The target was a bacterial DUF1801 domain-containing protein.

Target sequence: MTDNQKTDVDAFLRDTQLVSPENHALIIAIRDMFRKADASFGETIKYGGLVFMSGKDLVGGIFVYRKHLSIEFSVGAGFADPDGFLEGKGKHRRHLKIRTMADLEAKKVATYIAQTVPETGAP

Starting nanobody, numbered sequentially: QVQLQESGGGLVQPGGSLRLSCSASGSITRIVISGWYRQALGKQRELVANIKDSGSTKYIDSVKGRFTISRDNAKNMVYLQMNSLKPEDTAVYFCNAIIGATLNPDQLLFYWGQGTQVTVSS

Predicted structure:
Amino acid sequence: MTDNQKTDVDAFLRDTQLVSPENHALIIAIRDMFRKADASFGETIKYGGLVFMSGKDLVGGIFVYRKHLSIEFSVGAGFADPDGFLEGKGKHRRHLKIRTMADLEAKKVATYIAQTVPETGAP
Amino acid sequence: QVQLQESGGGLVQPGGSLRLSCSASGSITRIVISGWYRQALGKQRELVANIKDSGSTKYIDSVKGRFTISRDNAKNMVYLQMNSLKPEDTAVYFCNAIIGATLNPDQLLFYWGQGTQVTVSS
């Protein structure tokens, strides 16, 4: 992540803290889950949200909606989803709607974020 | 693109009044929340007041009864009437707006103005 990209992410987080402390807390928690899943993910602001990059590939992101946050997964259609929590009708993209901190555990967000990590045959 | 422009700042004596205006221009879909924040020298930016598209308002305690926020949706304007001004109200005042995205109006985007200086000096 370049210094300019870090500055854009920092400004986004500061702005959410100023305008919505509840959304800020959720965004920080979700961001930490992505970082734990793969410390090599790049972070940047695209399409008005905080997005996570595996190399050049956008793998997921956090977007603010009027009544919830959306955690979006670029290839979420291929994820295991035994409880049916993923939403979306597109060919590849799926999302989770998050309204409260409790939703993070209730919707098993960490398990979906773990599925964004590319399969590797080497370290 | 949305651009916010503040106006109405200036120098005023304690007890005086100012009216701040913020115009939104560009690709405006729906302004969900508009607000005023302020930043005094050496301090962090803080909320002063906001107003939702429902008409619901919120104020910080230090300005209640002295400041009034209002909006004109037809003109995409938000206003802050500041009465009984005190030296501690001295700050740069920033307009903020939370606006639905053009292609997905349920998604919210955050915009800020450049700020306008308010100085309350005896």

All structures and binding outcomes came from computed predictions rather than measurements.

The first variant, I33K+Q107R, changed binder Ile33 in CDR1, which had no steady contact, and Gln107 in CDR3, which packed against target Tyr65 and hydrogen-bonded to the Tyr47 backbone. Incorporating both was predicted to boost affinity, and this design became the parent. Lys33 hydrogen-bonded to the target Val19 backbone, while Arg107 lay against target Phe63 and Tyr65 and formed a salt bridge with Glu72. Either long, cationic side chain could have contributed.

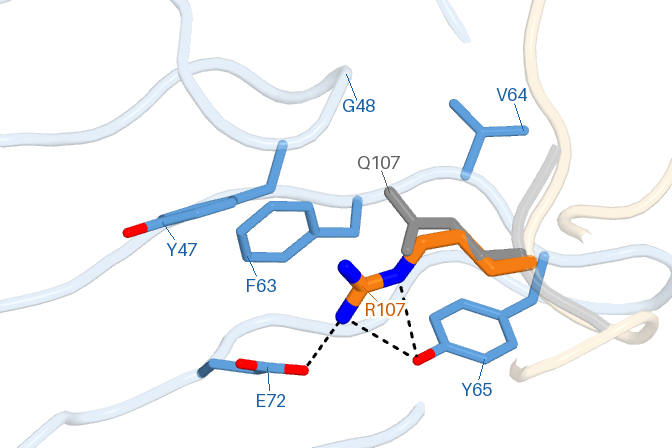
Q107R (old side chain gray, new orange) with target Tyr47, Phe63, Tyr65 and Glu72 (blue). These views use one predicted model apiece and draw its polar contacts as dashes; some don't hold up in repeat predictions, and the text doesn't count them.

N96Y+R107Y replaced that arginine and CDR3 residue Asn96, which grazed target Val19. With both in place, the modelled binder plausibly bound far worse. No reliable pose emerged, leaving the cause unresolved.

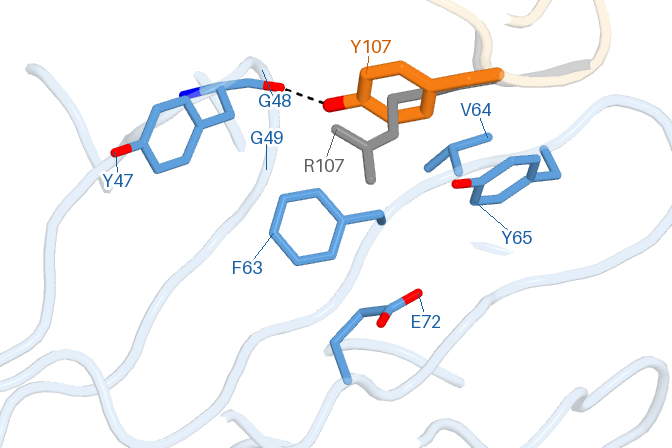
R107Y with target Phe63, Tyr65 and Glu72.

R30D+N96Y+F110S altered Asn96, CDR1 residue Arg30, near the like-charged target Arg66, and CDR3 residue Phe110, against target helix residues Thr16 and Val19. The variant did essentially nothing to predicted binding, and the parent was retained. Binder Asp30 and Asp106 gained salt bridges to target Arg66, while Val32 and Asp53 lost hold of it. Neither Tyr96 nor Ser110 made steady contact, so electrostatic gains may have offset lost packing.

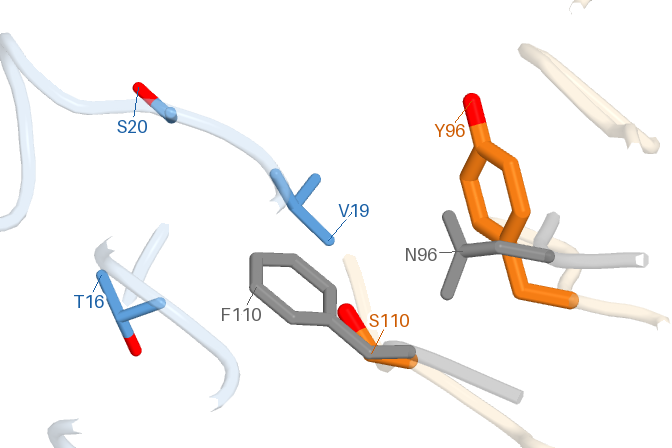
F110S and N96Y with target Thr16, Val19 and Ser20.

D106S+L108S changed CDR3 residues whose backbones hydrogen-bonded to those of target Arg66 and Val64, respectively. Asp106 also packed against target Tyr65, and Leu108 against Val64, Tyr65 and Arg66. Under these mutations, predicted affinity moved sharply downward, and no dependable complex was obtained. Serine may have been too small to supply the packing that supported this backbone pairing.

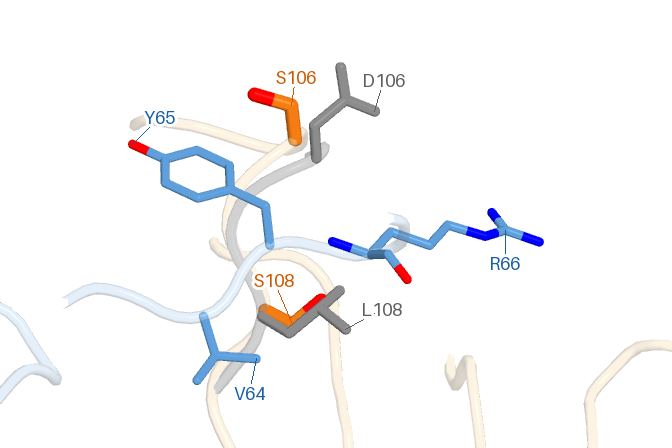
L108S and D106S with target Val64, Tyr65 and Arg66.

L108P+L109F replaced Leu108 and its neighbor Leu109, which brushed target loop residues Tyr47 and Gly48. Incorporating them was predicted to reduce affinity greatly, and the binder could not be placed reliably. Proline lacks an amide hydrogen and restricts the backbone, which may have disrupted pairing with target Val64.

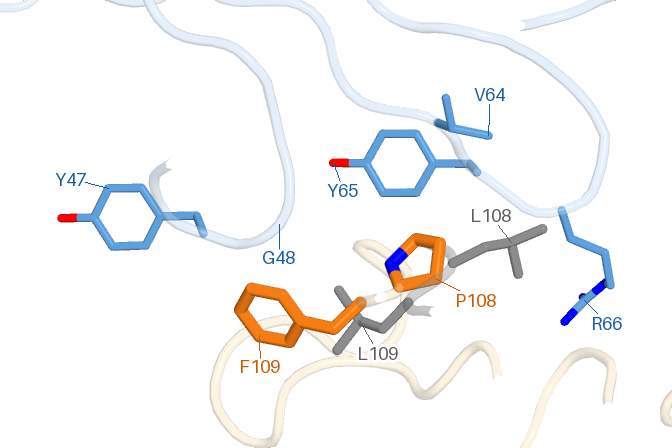
L108P and L109F with target Tyr47, Gly48, Val64, Tyr65 and Arg66.

N96T+L108N changed Asn96, at the edge of target Val19, and Leu108, against target Val64 to Arg66. With these in place, the binder was expected to bind far worse. Its pose was uncertain, but polar asparagine may have been a poor substitute for leucine's hydrophobic packing.

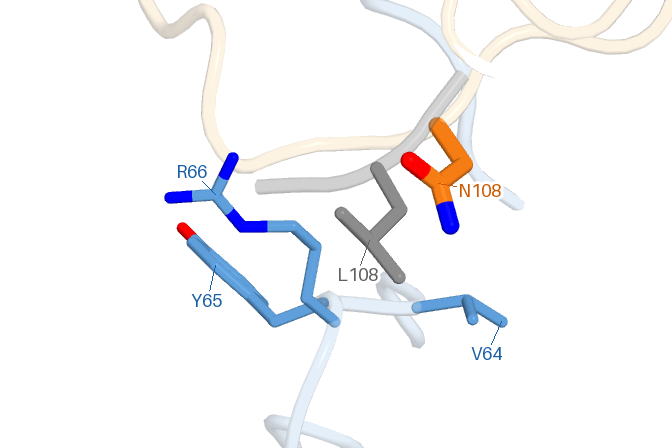
L108N with target Val64, Tyr65 and Arg66.

N104S+R107F altered CDR3 residue Asn104, in marginal contact with target Tyr65, and Arg107, the partner of target Glu72. The variant reduced predicted binding. Ser104 remained marginal, while Phe107 packed against target Tyr47, Gly48, Phe63 and Tyr65. Broader packing apparently did not make up for arginine's polar interactions.

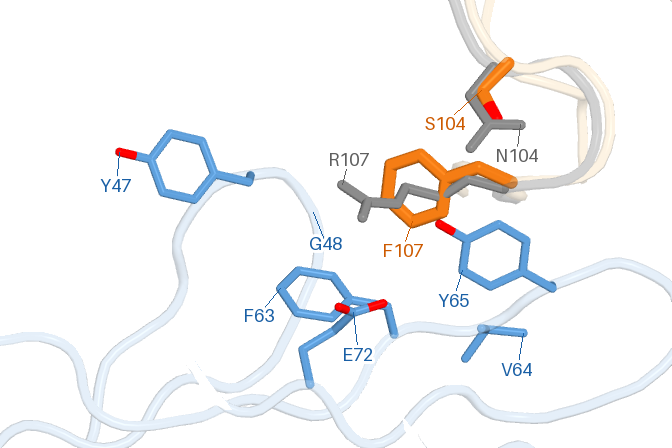
R107F and N104S with target Tyr47, Gly48, Phe63, Tyr65 and Glu72.

N104W+D106L replaced the binder's Asn104 and Asp106, both beside target Tyr65. Under this pair, computed affinity fell. Trp104 reached target Tyr47 and Leu106 still touched Tyr65, but the backbone hydrogen bond to target Arg66 disappeared. The bulkier residues may have shifted the loop.

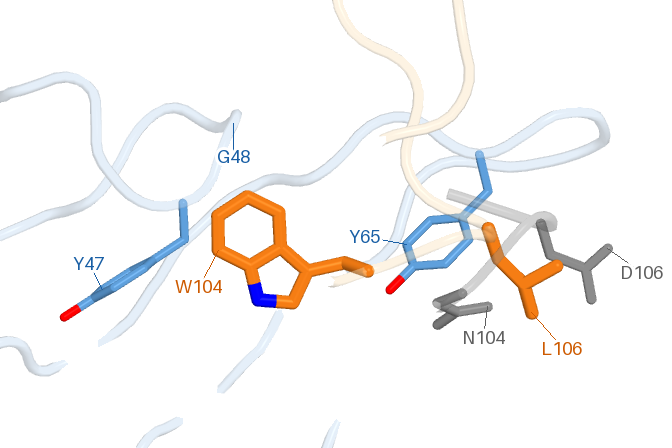
D106L and N104W with target Tyr47, Gly48 and Tyr65.

D53A+R107I removed the salt bridges from CDR2 residue Asp53 to target Arg66 and from Arg107 to target Glu72. Incorporating both was predicted to reduce affinity substantially. Ala53 made no steady contact, while Ile107 still packed against target Phe63 and Tyr65. Binder Lys33 and Asp106 lost their hydrogen bonds and Phe110 left target Val19, suggesting a wider disturbance.

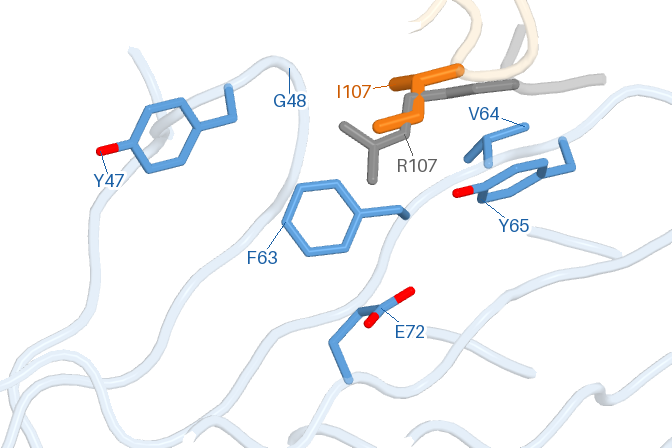
R107I with target Phe63, Tyr65 and Glu72.

R107P+F110Y changed Arg107, on target Phe63 and Tyr65, and Phe110, on target Thr16 and Val19. With these in place, the modelled binder plausibly bound much more weakly. No trustworthy pose resulted. Proline would have removed the charge and constrained the loop, though Tyr110 may also have contributed.

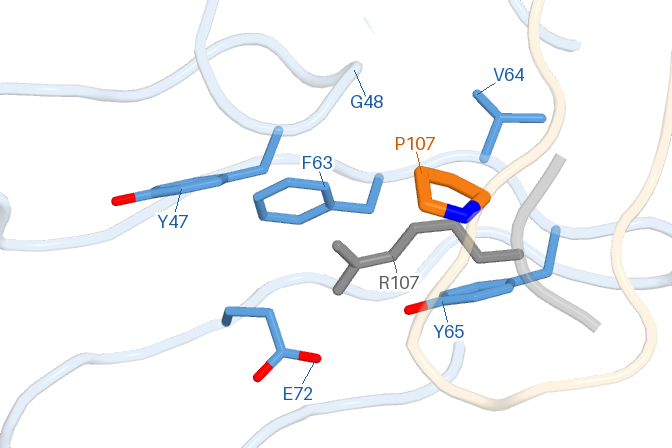
R107P with target Phe63, Tyr65 and Glu72.

D53F+D106S+L109I replaced both binder aspartates that engaged target Arg66, along with Leu109 near target Gly48. The variant weakened predicted binding. Ile109 packed against Gly48 and Ser106 against target Tyr65, but neither Ser106 nor Phe53 held Arg66. Binder Lys33, Ile98 and Trp112 also lost contact with target Val19, so the cost probably extended to the helix.

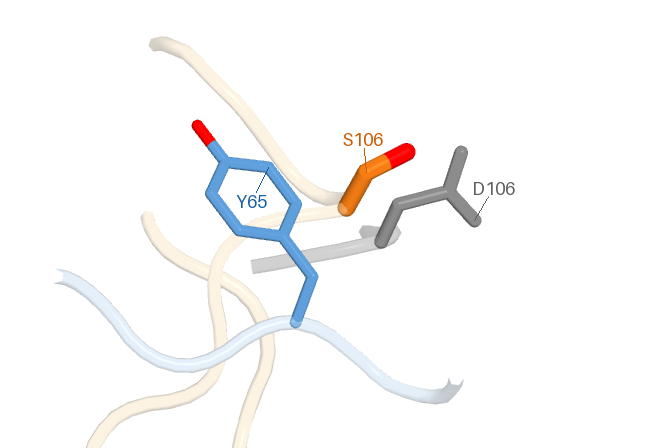
D106S with target Tyr65.

R107S+F110Y altered Arg107, paired with target Glu72, and Phe110, against the target helix. Under these mutations, expected affinity dropped steeply, and the binding mode was undetermined. Serine offered neither arginine's reach nor its charge, but its effect could not be separated from that of Tyr110.

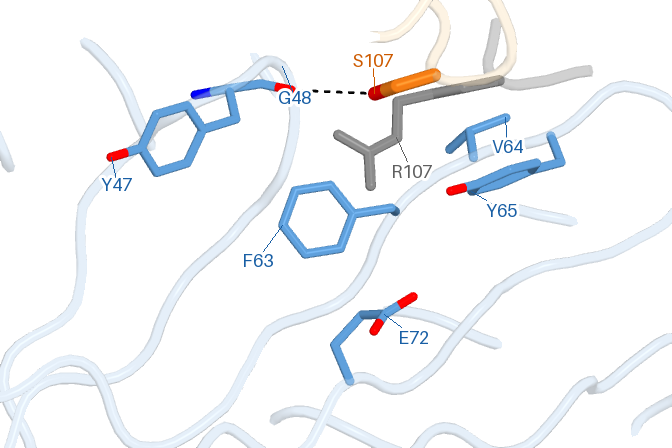
R107S with target Phe63, Tyr65 and Glu72.

V32E+I98L changed CDR1 residue Val32, against target Arg66, and CDR3 residue Ile98, against target Val19. Incorporating them was predicted to raise affinity, making this the new parent. Glu32 kept the packing and added a salt bridge to Arg66, displacing binder Asp53 from that role. Leu98 stayed on Val19, and binder Phe110 reached target Phe12. Better charge pairing, a better helix fit, or both may have been responsible.

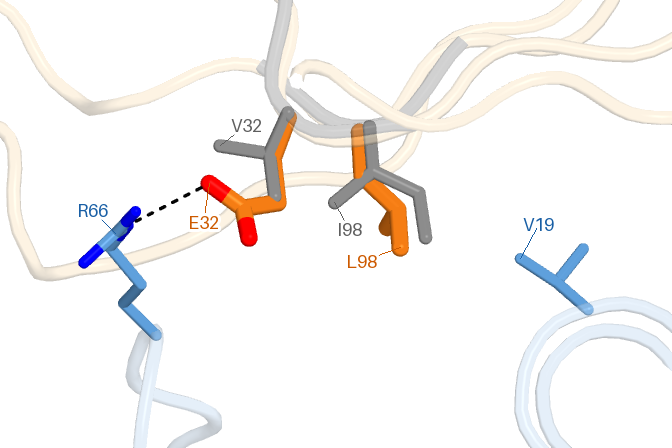
V32E and I98L with target Val19 and Arg66.

K33L+L98I replaced Lys33, hydrogen-bonded to the target Val19 backbone, and reverted Leu98, which packed against the same residue. With both in place, the binder was expected to bind worse. Ile98 still touched Val19, but Leu33 made no steady contact and binder Phe110 left target Phe12. The missing hydrogen bond was one likely contributor.

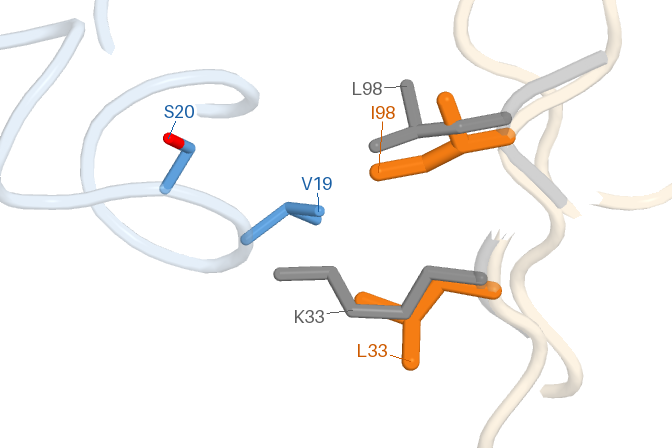
L98I and K33L with target Val19 and Ser20.

E32R+L109R+F110Y altered Glu32, paired with target Arg66, Leu109, near target Gly48, and Phe110, on the helix. The variant reduced predicted binding. Arg109 packed against Gly48 and Tyr110 hydrogen-bonded to target Thr16, but Arg32 placed a positive charge beside Arg66. Binder Asp53 regained its salt bridge, while Asp106 and Arg107 lost hydrogen bonds to the target backbone. Repulsion and a shifted CDR3 may have outweighed the gains.

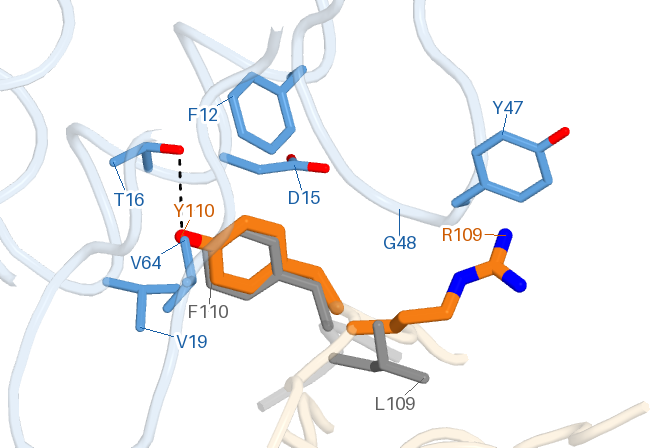
F110Y and L109R with target Phe12, Asp15, Thr16, Val19 and Gly48.

A101L+L109F+F110M changed CDR3 residues Ala101, which had no steady contact, Leu109, which brushed target Tyr47 and Gly48, and Phe110, against target Phe12, Thr16 and Val19. Under this combination, predicted affinity moved upward, and the variant became the parent. Phe109 packed against Gly48, Met110 touched target Asp15 and Val19, and binder Tyr37 reached Val19. Leu101 made no steady contact. A ring may have suited the surface left open by glycine, and flexible methionine the helix, but neither effect was isolated.

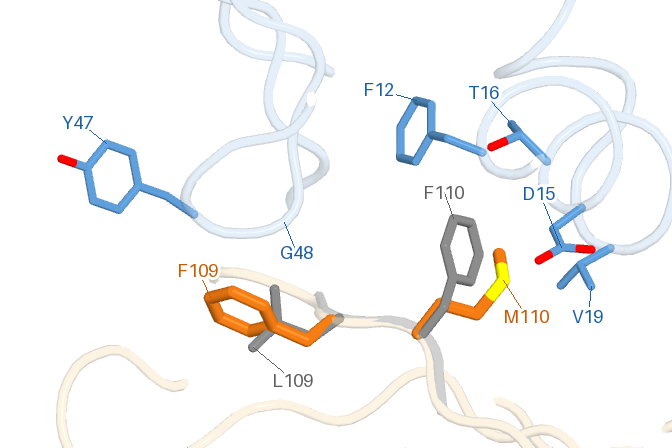
F110M and L109F with target Phe12, Asp15, Thr16, Val19 and Gly48.

N96M+L108M+M110Y replaced Asn96 and Met110, both now against target Val19, and Leu108, on target Val64 to Arg66. Incorporating them was predicted to reduce affinity greatly. Met96 and Met108 preserved their predecessors' contacts, and Tyr110 hydrogen-bonded to target Thr16, but binder Tyr37 and Leu98 lost Val19. Crowding at the helix was possible, although the contacts did not explain so large a decline.

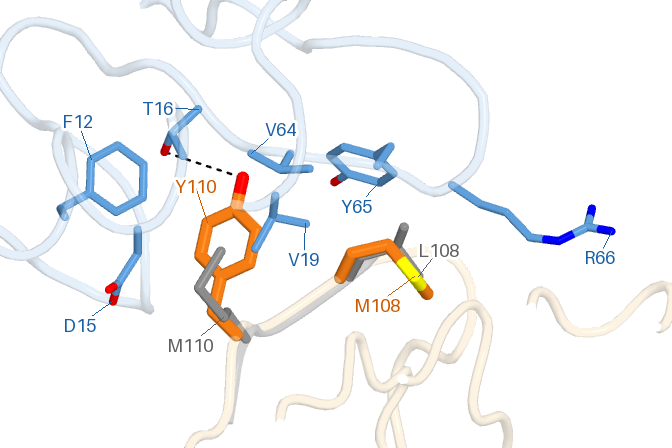
M110Y and L108M with target Phe12, Asp15, Thr16, Val19, Val64, Tyr65 and Arg66.

The best design carried V32E+I33K+I98L+A101L+Q107R+L109F+F110M. It had a confidently modelled interface and was predicted to bind far better than the starting nanobody.

Final sequence: QVQLQESGGGLVQPGGSLRLSCSASGSITRIEKSGWYRQALGKQRELVANIKDSGSTKYIDSVKGRFTISRDNAKNMVYLQMNSLKPEDTAVYFCNALIGLTLNPDRLFMYWGQGTQVTVSS

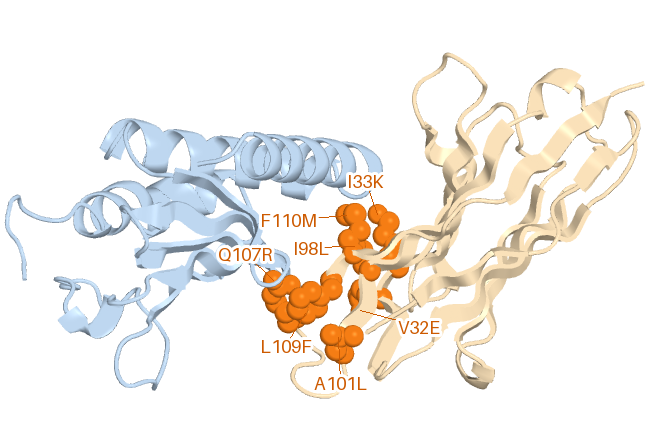
The final complex, with the target pale blue, the binder pale orange and side chains differing from the start as orange spheres.

The predictions favored a CDR3 paired backbone to backbone with target Val64 and Arg66 through binder Leu108 and Asp106. Arginine was preferred at binder position 107, where it packed against target Phe63 and Tyr65 and hydrogen-bonded to the Tyr47 backbone. Its Glu72 salt bridge was absent from the final model, so charge pairing alone may not explain that preference. Beside it, Phe109 covered target Gly48.

At target Arg66, the predictions favored an acidic partner such as binder Glu32. On the helix around target Asp15, Leu18 and Val19, they favored hydrophobic packing from binder Leu98, Met110 and framework residues Tyr37 and Trp112, supported by hydrogen bonds from Lys33 and Trp112.

Every variant that replaced binder Asp106, Arg107 or Leu108, or introduced Tyr110, was predicted to bind worse, as was the one placing arginine at position 32. Because mutations were always combined, these were patterns to avoid rather than isolated effects.